# Antibody Fv designs against an RraB domain protein

The target was a regulator of ribonuclease activity B (RraB) domain-containing protein from Burkholderiales, possibly a single domain of it. Its binding site combined a helix, several strands and a loop rich in charged residues.

Target sequence: MTVQAQSPVPREQLEQMFANITKQTKWDMSRPMLWGYFFTNKSRPPLEAAAKELSAQGYKVVNIYLSDKDKPNAPDLWWLHVERVEAHSVESLHSRNTELAAFAKRSRLGAYDGMDVGPVAAVNK

Starting Fv: VH: EVQLQQSGAELVRPGASVKLSCTASGFIIINFRIHWVKQRPEQGLEWIGRIDTFGGNIRYAPKFQDKATITADTSSNTAYLQLSSLTSEDTAVYYCTRASRSTEPVMDYWGQGTTLTVSS VL: DIQMTQTTSSLSASLGDRVTISCRASQDIRNKLNWYQQKPDGTVKLLIYYASKLHSGVPSRFSGSGSGTDYSLTISNLEQEDIATYFCQQGYALPKTFGGGTKLEIK

The predicted pose of the binder on its target:
């Protein structure tokens, strides 16, 4: 048995996020939503490799892009954004964050940097 | 239906502090960075700073480091800009705007602006 | 800080014209260049991001181009509603910085 990488997002923060969504939107979180997941690395090629692996697991690769810099001469920091349409509870999301943190570690990426959520694009129904 | 609603105009005296608010609807601020921008006719648009409430990361332009304090309350979906030790140089329109933390720093929706007048 | 320069502060043109607004960065910003429209009432809207990508809902008569340090916004078939001030903004490094703006008037 090995200790897996920890989620970058505490469970308490996920609980607050779900509560805020319920209070502040008309979204039905029991339904599939568009979930985004983010990784960083100091260089682009490991993110390209990770993108291929995640695509094979059913994630859609949205972008690999250079972060804005803290100052003009700062080193590059690259982001990978993937997404998936799915439903989450606080528990399943916490588990997914733990999985993705472990994936980042196995893939030797700088970090798994958490997730976001939005509505799925309008479907003609 | 994405909206950023800013607090109303302020008339304040030099030396005071003021706290401006920016309330989001149609999205949750924890998913976005909230930026503040100052506009004076002679100085154009100046970026003050941003907050990423997901990790608590806050960045300021150096010019505003000792003037501005950016905070957020995710339970009310509201970001705040506090300006301290006000002078006539702080008279301006202040905008809040949002940016996705996932792509280019694109400020895609802007609030209506809050006019601050600092006058004795 | 990266300086953004719009050398033309105001521009007068006729309905139906094609106008080009220039923006120069003090260093390479790797296409991290955005264009904003500020209407006379103060309303600010994003037009173009990443130098050339059109924001959702923006009319196709707006286009952006450039790379490195030199960027431009083109408005074809100018309409009355295009009366506004246009700002470029770099998103490459903190602090984010804006050009001084180009005020467009229609004669």
């Amino acid at each position: 048995m090995t200790v897996q990488a920890q989620s970058p997002v505490p469970r308490e923060q996920l609980e607050q996020m779900f509560a805020n969504i319920t209070k502040q939107t008309k979204w039905d979180m029991s339904r599939p939503m568009l979930w985004g997941y983010f990784f960083t690395n100091k260089s682009r090629p490991p993110l390209e490799a990770a993108a291929k692996e995640l695509s094979a697991q059913g994630y859609k690769v949205v972008n690999i892009y250079l972060s804005d810099k803290d100052k003009p001469n700062a080193p590059d920091l690259w982001w990978l954004h993937v997404e998936r349409v799915e439903a989450h509870s606080v528990e399943s999301l916490h588990s997914r964050n733990t999985e993705l943190a472990a994936f980042a570690k196995r893939s030797r990426l700088g970090a798994y940097d958490g997730m976001d959520v939005g509505p799925v694009a309008a479907v003609n129904k | 239906e994405v909206q950023l609603q800013q607090s109303g105009a302020e008339l304040v005296r030099p030396g005071a502090s003021v706290k401006l608010s920016c309330t989001a609807s149609g999205f949750i601020i924890i998913n976005f960075r909230i930026h503040w921008v100052k506009q004076r006719p002679e100085q154009g648009l100046e970026w003050i700073g941003r907050i990423d409430t997901f990790g608590g990361n806050i960045r300021y332009a150096p010019k505003f480091q000792d003037k501005a304090t950016i905070t957020a309350d995710t339970s009310s979906n509201t970001a705040y800009l506090q300006l301290s030790s006000l002078t006539s140089e702080d008279t301006a329109v202040y905008y809040c705007t949002r940016a996705s933390r996932s792509t280019e720093p694109v400020m895609d929706y802007w609030g209506q602006g809050t006019t601050l007048t600092v006058s004795s | 800080d990266i300086q953004m320069t719009q050398t033309t502060s105001s521009l007068s043109a006729s309905l139906g014209d094609r106008v080009t607004i220039s923006c120069r960065a003090s260093q390479d910003i790797r296409n991290k260049l955005n264009w904003y429209q500020q209407k006379p009432d103060g309303t600010v809207k994003l037009l173009i991001y990443y130098a050339s990508k059109l924001h959702s809902g923006v009319p196709s008569r707006f286009s952006g181009s450039g790379s490195g340090t030199d960027y431009s916004l083109t408005i074809s078939n100018l309409e009355q509603e295009d009366i506004a001030t246009y700002f470029c903004q770099q998103g490459y490094a903190l602090p984010k910085t804006f050009g001084g703006g180009t005020k467009l008037e229609i004669k």

All structures and binding effects described here were computed, not measured. Numbering runs sequentially along each chain rather than following an antibody scheme. Antibody residues are marked heavy or light, and unmarked residues belong to the target. Each mutant was compared with the parent sequence, meaning the best design up to that point.

## 1. Heavy p.Asn31Leu and p.Pro105Thr

Heavy Asn31, in CDR-H1, lay against Asp116 and hydrogen-bonded to the Val117 backbone. Heavy Pro105, in CDR-H3, only grazed Asp68.

The pair was predicted to strengthen binding and became the parent sequence. The leucine gave up the hydrogen bond but reached Met17 as well as Asp116, while the threonine remained peripheral. Nonpolar contact with methionine may have helped, although neither change was tested alone.

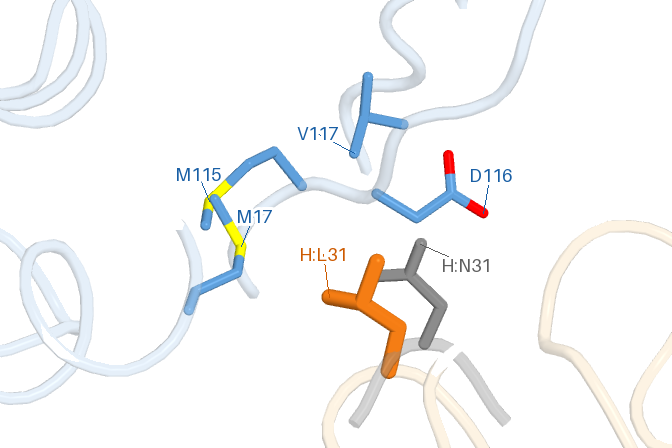
Heavy p.Asn31Leu near Met17, Asp116 and Val117, with the old side chain gray, the new one orange and target residues blue. These views use one predicted model apiece and draw its polar contacts as dashes; only those that persist from model to model count as bonds in the text.

## 2. Heavy p.Leu31Phe and light p.Arg30Ala

Heavy Leu31 touched Met17 and Asp116. Light Arg30, in CDR-L1, rested on Leu66 and formed a salt bridge with Asp76, close to the similarly charged Lys69.

Predicted affinity was essentially unchanged, and the parent sequence stayed. The phenylalanine added Val117, whereas the alanine made no lasting contact. Extra packing and relief of charge repulsion may have offset the lost bridge.

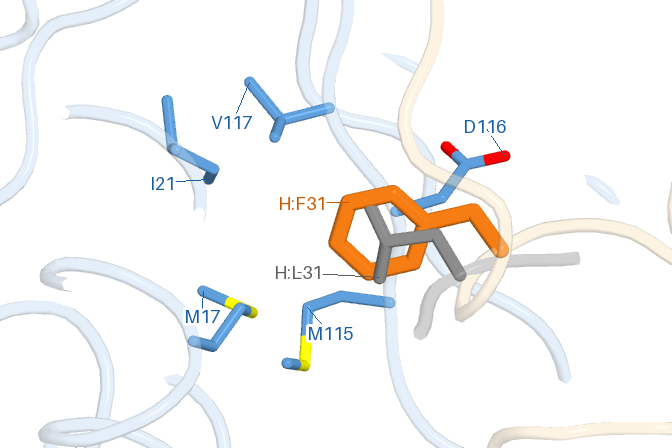
Heavy p.Leu31Phe beside Met17, Asp116 and Val117.

## 3. Heavy p.Ile30Val and p.Arg101Tyr, light p.Tyr92Pro

Heavy Ile30 touched Met17. Heavy Arg101 lay against Phe38 and Trp79 and hydrogen-bonded to Tyr65 and the backbones of Asp113 and Met115. Light Tyr92, in CDR-L3, leaned on Lys69 and shared a backbone hydrogen bond with it.

This mutant was a far poorer predicted binder and was dropped. The valine lost Met17, and the new tyrosine and proline retained only their backbone bonds. Tyrosine cannot reproduce arginine's spread of hydrogen-bond donors, a plausible cost, but all three positions lost contact.

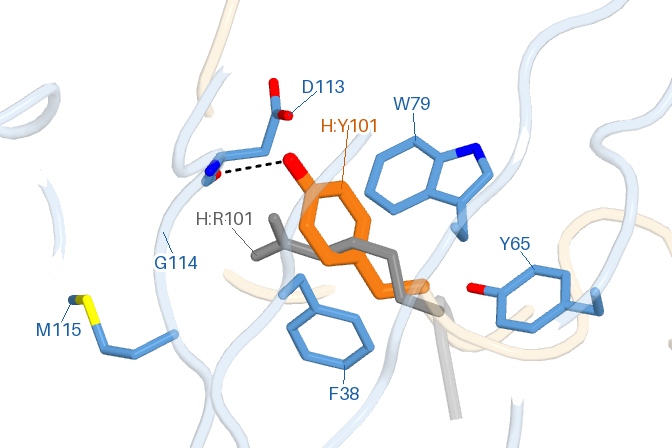
Heavy p.Arg101Tyr among Phe38, Tyr65, Trp79, Asp113 and Met115.

## 4. Heavy p.Ser102Val and p.Glu104Lys

In CDR-H3, heavy Ser102 skimmed Phe38, His81 and Asp116, while heavy Glu104 hydrogen-bonded to Asn63 and touched Tyr65.

The changes were computed to be unfavorable and were discarded. The valine made only glancing contact, the lysine found no partner, and heavy Arg101 lost Phe38 and its bond to Tyr65. The loop probably sat less well as a whole.

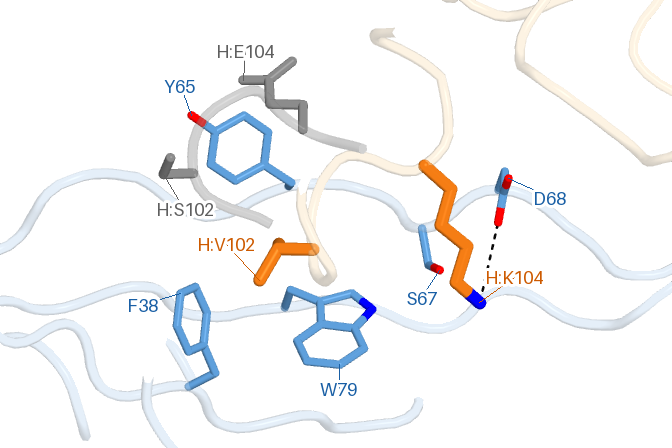
Heavy p.Glu104Lys and p.Ser102Val near Phe38, Tyr65, Ser67 and Asp68, with the old binder laid onto the new pose.

## 5. Heavy p.Ser102Leu and light p.Leu94Asn

Heavy Ser102 still had only marginal contacts. Light Leu94 touched Asp70 and made a backbone hydrogen bond with Lys69.

Predicted affinity increased, making this the parent sequence. Heavy Leu102 reached Phe38, Trp79 and Met115, and its backbone bonded to Tyr65. Light Asn94 preserved its predecessor's contacts. Either covering the nonpolar patch or placing a polar group beside Asp70 could have contributed.

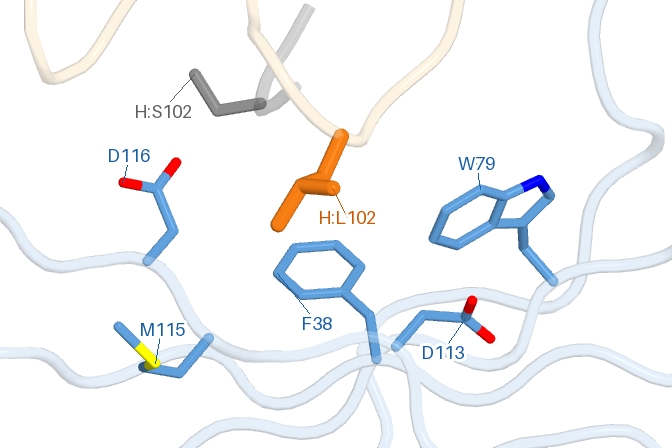
Heavy p.Ser102Leu near Phe38, Trp79 and Met115, with the old binder laid onto the new pose.

## 6. Heavy p.Leu31Phe and light p.Lys32Arg

Heavy Leu31 now contacted Met17, Trp27 and Val117. Light Lys32 touched Leu66, hydrogen-bonded to its backbone and formed a salt bridge with Asp68.

The combination was predicted to destabilize the complex and was not kept. The phenylalanine exchanged Trp27 for Asp116. The arginine still touched Leu66 but lost both polar interactions, suggesting that its broader tip fitted less well despite the same charge.

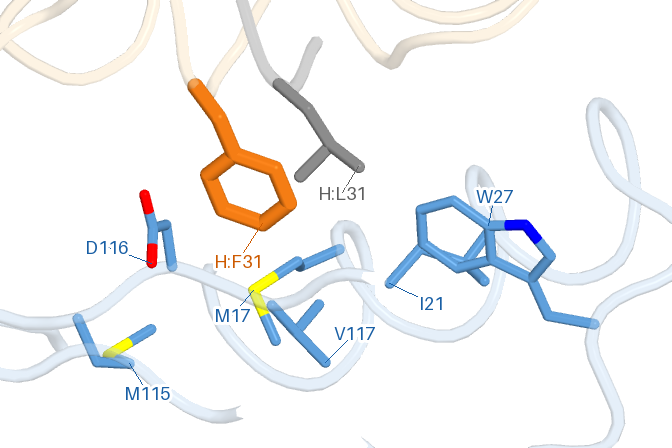
Heavy p.Leu31Phe alongside Met17, Trp27, Asp116 and Val117.

## 7. Heavy p.Phe54His and p.Gly55Leu

In CDR-H2, heavy Phe54 nestled among Val9, Gln13, Met17 and Met115. Heavy Gly55 brushed Gln13.

Predicted affinity decreased sharply, so the parent sequence stood. The histidine held only Val9, and the leucine had no consistent contact. A more polar ring probably suited this largely hydrophobic patch poorly, though the leucine may also have disturbed the loop.

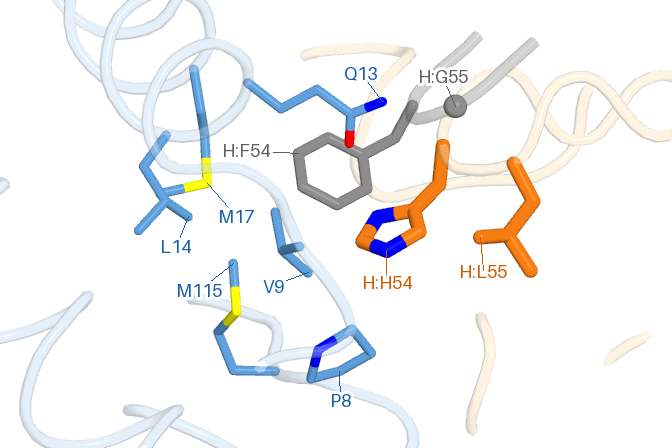
Heavy p.Phe54His and p.Gly55Leu near Val9, Gln13, Met17 and Met115.

## 8. Heavy p.Leu31Phe and p.Thr103Asn, light p.Tyr92His

Heavy Leu31 sat against Met17, Trp27 and Val117, and heavy Thr103 against Phe38. Light Tyr92 had its packing and backbone bond with Lys69.

The mutant was predicted to weaken binding and was set aside. The phenylalanine traded Trp27 for Ile21 and Asp116. The asparagine left Phe38 for Trp79, Ser67 and the Asp68 backbone, and the histidine maintained the Lys69 interactions. Heavy Ile30 and Phe54 lost some helix contacts, but no single cause was evident.

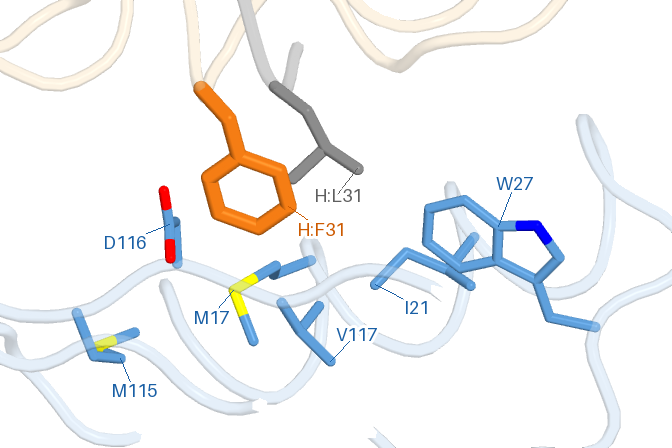
Heavy p.Leu31Phe with Met17, Ile21, Trp27, Asp116 and Val117.

## 9. Heavy p.Leu102Ile and light p.Lys96Pro

Heavy Leu102 covered Phe38, Trp79 and Met115 and bonded to Tyr65. Light Lys96, in CDR-L3, formed a salt bridge with Asp68.

These changes were computed to be strongly unfavorable and went no further. The isoleucine touched only Phe38 and His81, and the proline had no steady partner. Heavy Glu104 also approached Asp68, so replacing a positive neighbor with a negative one may have been costly.

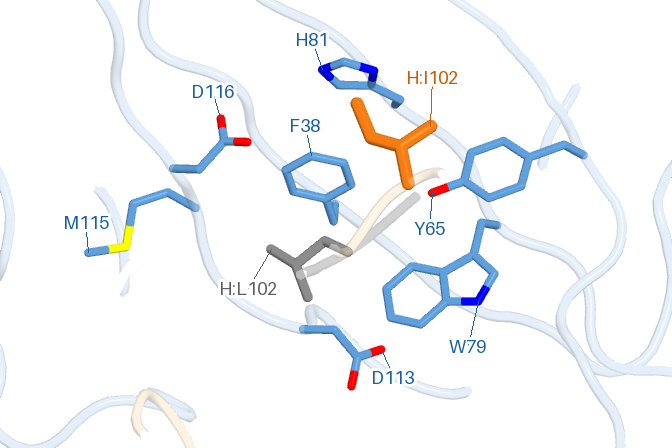
Heavy p.Leu102Ile near Phe38, Trp79, His81 and Met115.

## 10. Heavy p.Phe54Leu and p.Arg59Asp, light p.Asn94Asp

Heavy Phe54 occupied the patch around Val9 and Met17. Heavy Arg59 formed a salt bridge with Asp70, which light Asn94 touched while bonding to the Lys69 backbone.

The effect was computed to be about neutral, leaving the parent sequence in place. The leucine kept Val9, Gln13 and Met17 but lost Met115. Light Asp94 retained the existing contacts, and heavy Asp59 disengaged. The Asp70 bridge therefore seemed dispensable here.

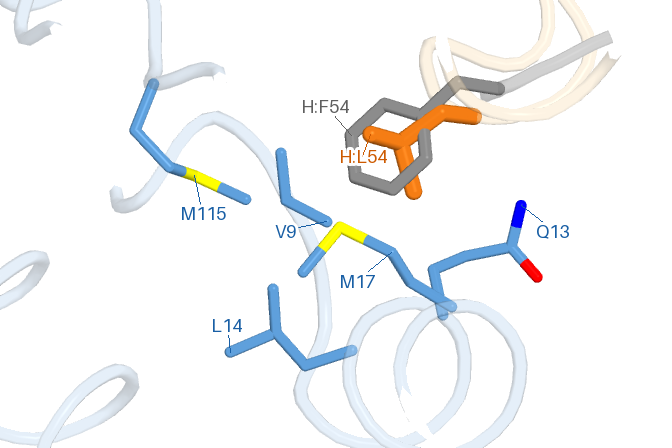
Heavy p.Phe54Leu among Val9, Gln13, Met17 and Met115.

## 11. Heavy p.Ile30Phe, p.Gly55His and p.Leu102Ser

Heavy Ile30 lay along Gln16, Met17 and Asn20, and heavy Gly55 just reached Gln13. Heavy Leu102 covered Phe38, Trp79 and Met115.

Together the changes were predicted to stabilize the complex, and they were carried forward. The phenylalanine touched only Met17 and the restored serine only His81. However, the histidine lay against Asp113 and hydrogen-bonded to it, and heavy Arg33 gained a salt bridge with Asp68. These polar gains may have outweighed the lost packing.

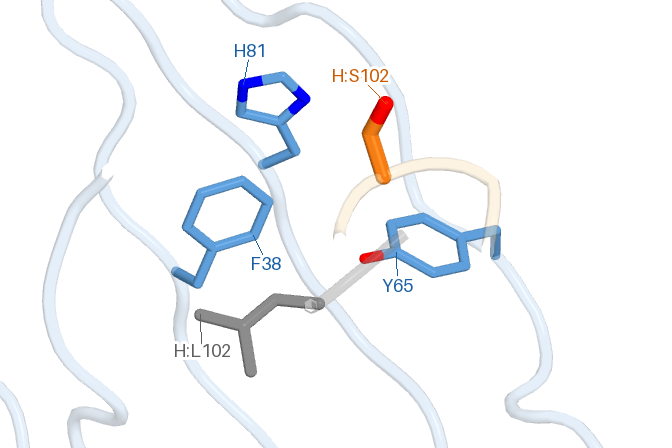
Heavy p.Leu102Ser near Phe38, Tyr65 and His81, with the old binder laid onto the new pose.

## 12. Heavy p.Phe30Arg and p.Ser102Asp

Heavy Phe30 rested on Met17, and heavy Ser102 on His81.

Predicted affinity hardly moved, and the parent sequence was retained. The arginine kept Met17 and hydrogen-bonded to Gln16 and Asn20. The aspartate touched Tyr65 and bonded to His81. The cost of stripping water from charged groups may have canceled these gains.

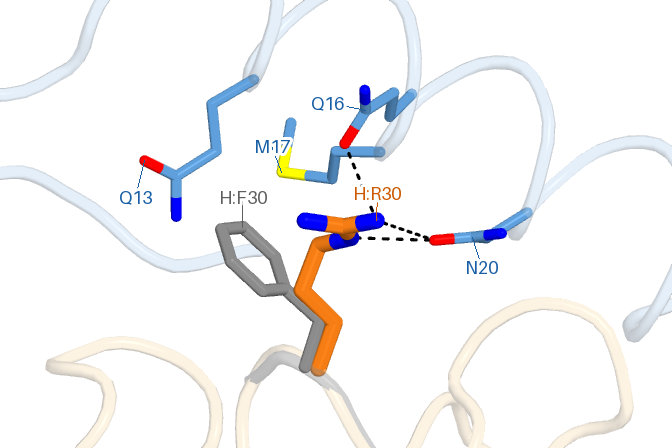
Heavy p.Phe30Arg beside Gln16, Met17 and Asn20.

## 13. Heavy p.Gly26Asp and p.Phe30Leu, light p.Tyr50Asn

Heavy Gly26 grazed Gln24, Thr25 and Trp27, and heavy Phe30 touched Met17. Light Tyr50, in CDR-L2, skirted Asn63 and Tyr65.

The mutant was neither a better nor a poorer predicted binder and was not adopted. The aspartate stayed peripheral, the leucine preserved the Met17 contact, and the asparagine made no stable contact. The edge positions apparently contributed little.

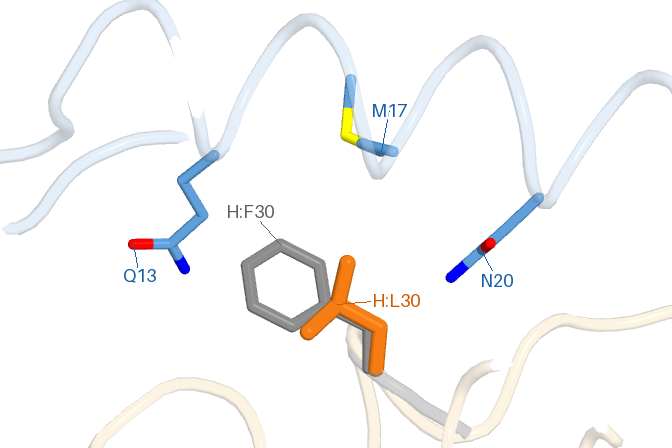
Heavy p.Phe30Leu near Gln13, Met17 and Asn20.

## 14. Heavy p.Gly26Ala and p.Thr105Asn

Heavy Gly26 sat at the fringe of Gln24, Thr25 and Trp27, while heavy Thr105 lay against Asp68.

The pair was predicted to leave binding much the same, so the parent sequence remained. The alanine stayed marginal. The asparagine added a hydrogen bond to Asp68, but small packing losses elsewhere may have balanced it.

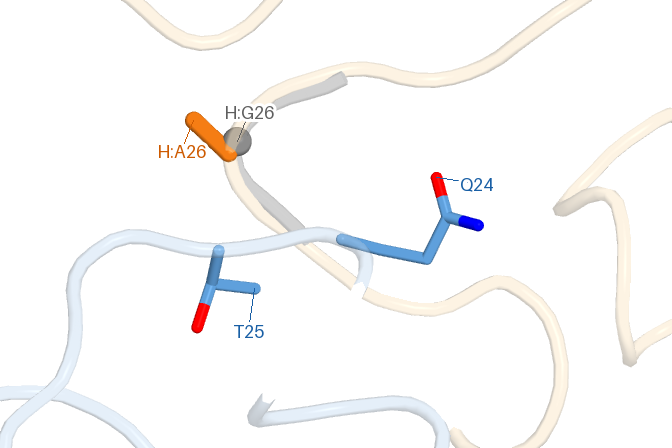
Heavy p.Gly26Ala next to Gln24 and Thr25.

## Best design

Mutant 11 was best overall, a far better predicted binder than the starting Fv, with a confidently modelled interface. It carried heavy p.Ile30Phe, p.Asn31Leu, p.Gly55His and p.Pro105Thr, plus light p.Leu94Asn.

Final Fv: VH: EVQLQQSGAELVRPGASVKLSCTASGFIIFLFRIHWVKQRPEQGLEWIGRIDTFHGNIRYAPKFQDKATITADTSSNTAYLQLSSLTSEDTAVYYCTRASRSTETVMDYWGQGTTLTVSS VL: DIQMTQTTSSLSASLGDRVTISCRASQDIRNKLNWYQQKPDGTVKLLIYYASKLHSGVPSRFSGSGSGTDYSLTISNLEQEDIATYFCQQGYANPKTFGGGTKLEIK

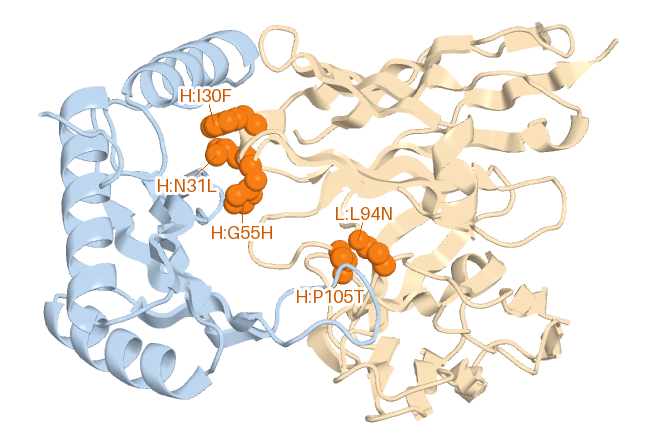
The final complex, with the target pale blue, the binder pale orange and side chains differing from the start as orange spheres.

## What the target wanted from a binder

The predictions favored nonpolar side chains facing Val9, Met17 and Ile21: isoleucine at heavy 28, leucine at heavy 31, and phenylalanine or leucine at heavy 54. Heavy 30 accepted phenylalanine, leucine or arginine, each reaching Met17.

Acidic residues were best met by positive charges and hydrogen-bond donors. Heavy Arg101 and His55 engaged Asp113, while heavy Arg33 and light Lys96 paired with Asp68. Light Lys32 held the Leu66 backbone, and light 92 and 94 held that of Lys69. Heavy 102 did not require a hydrophobic residue, and the bridges to Asp70 and Asp76 appeared negotiable.

The predictions argued most strongly against mutants that replaced heavy Arg101 or light Lys96, or put histidine at heavy 54. Those with heavy Lys104 or light Arg32 also did worse, and heavy Phe31 never appeared in an improved design. Because changes always came in groups, each of these preferences remained an inference.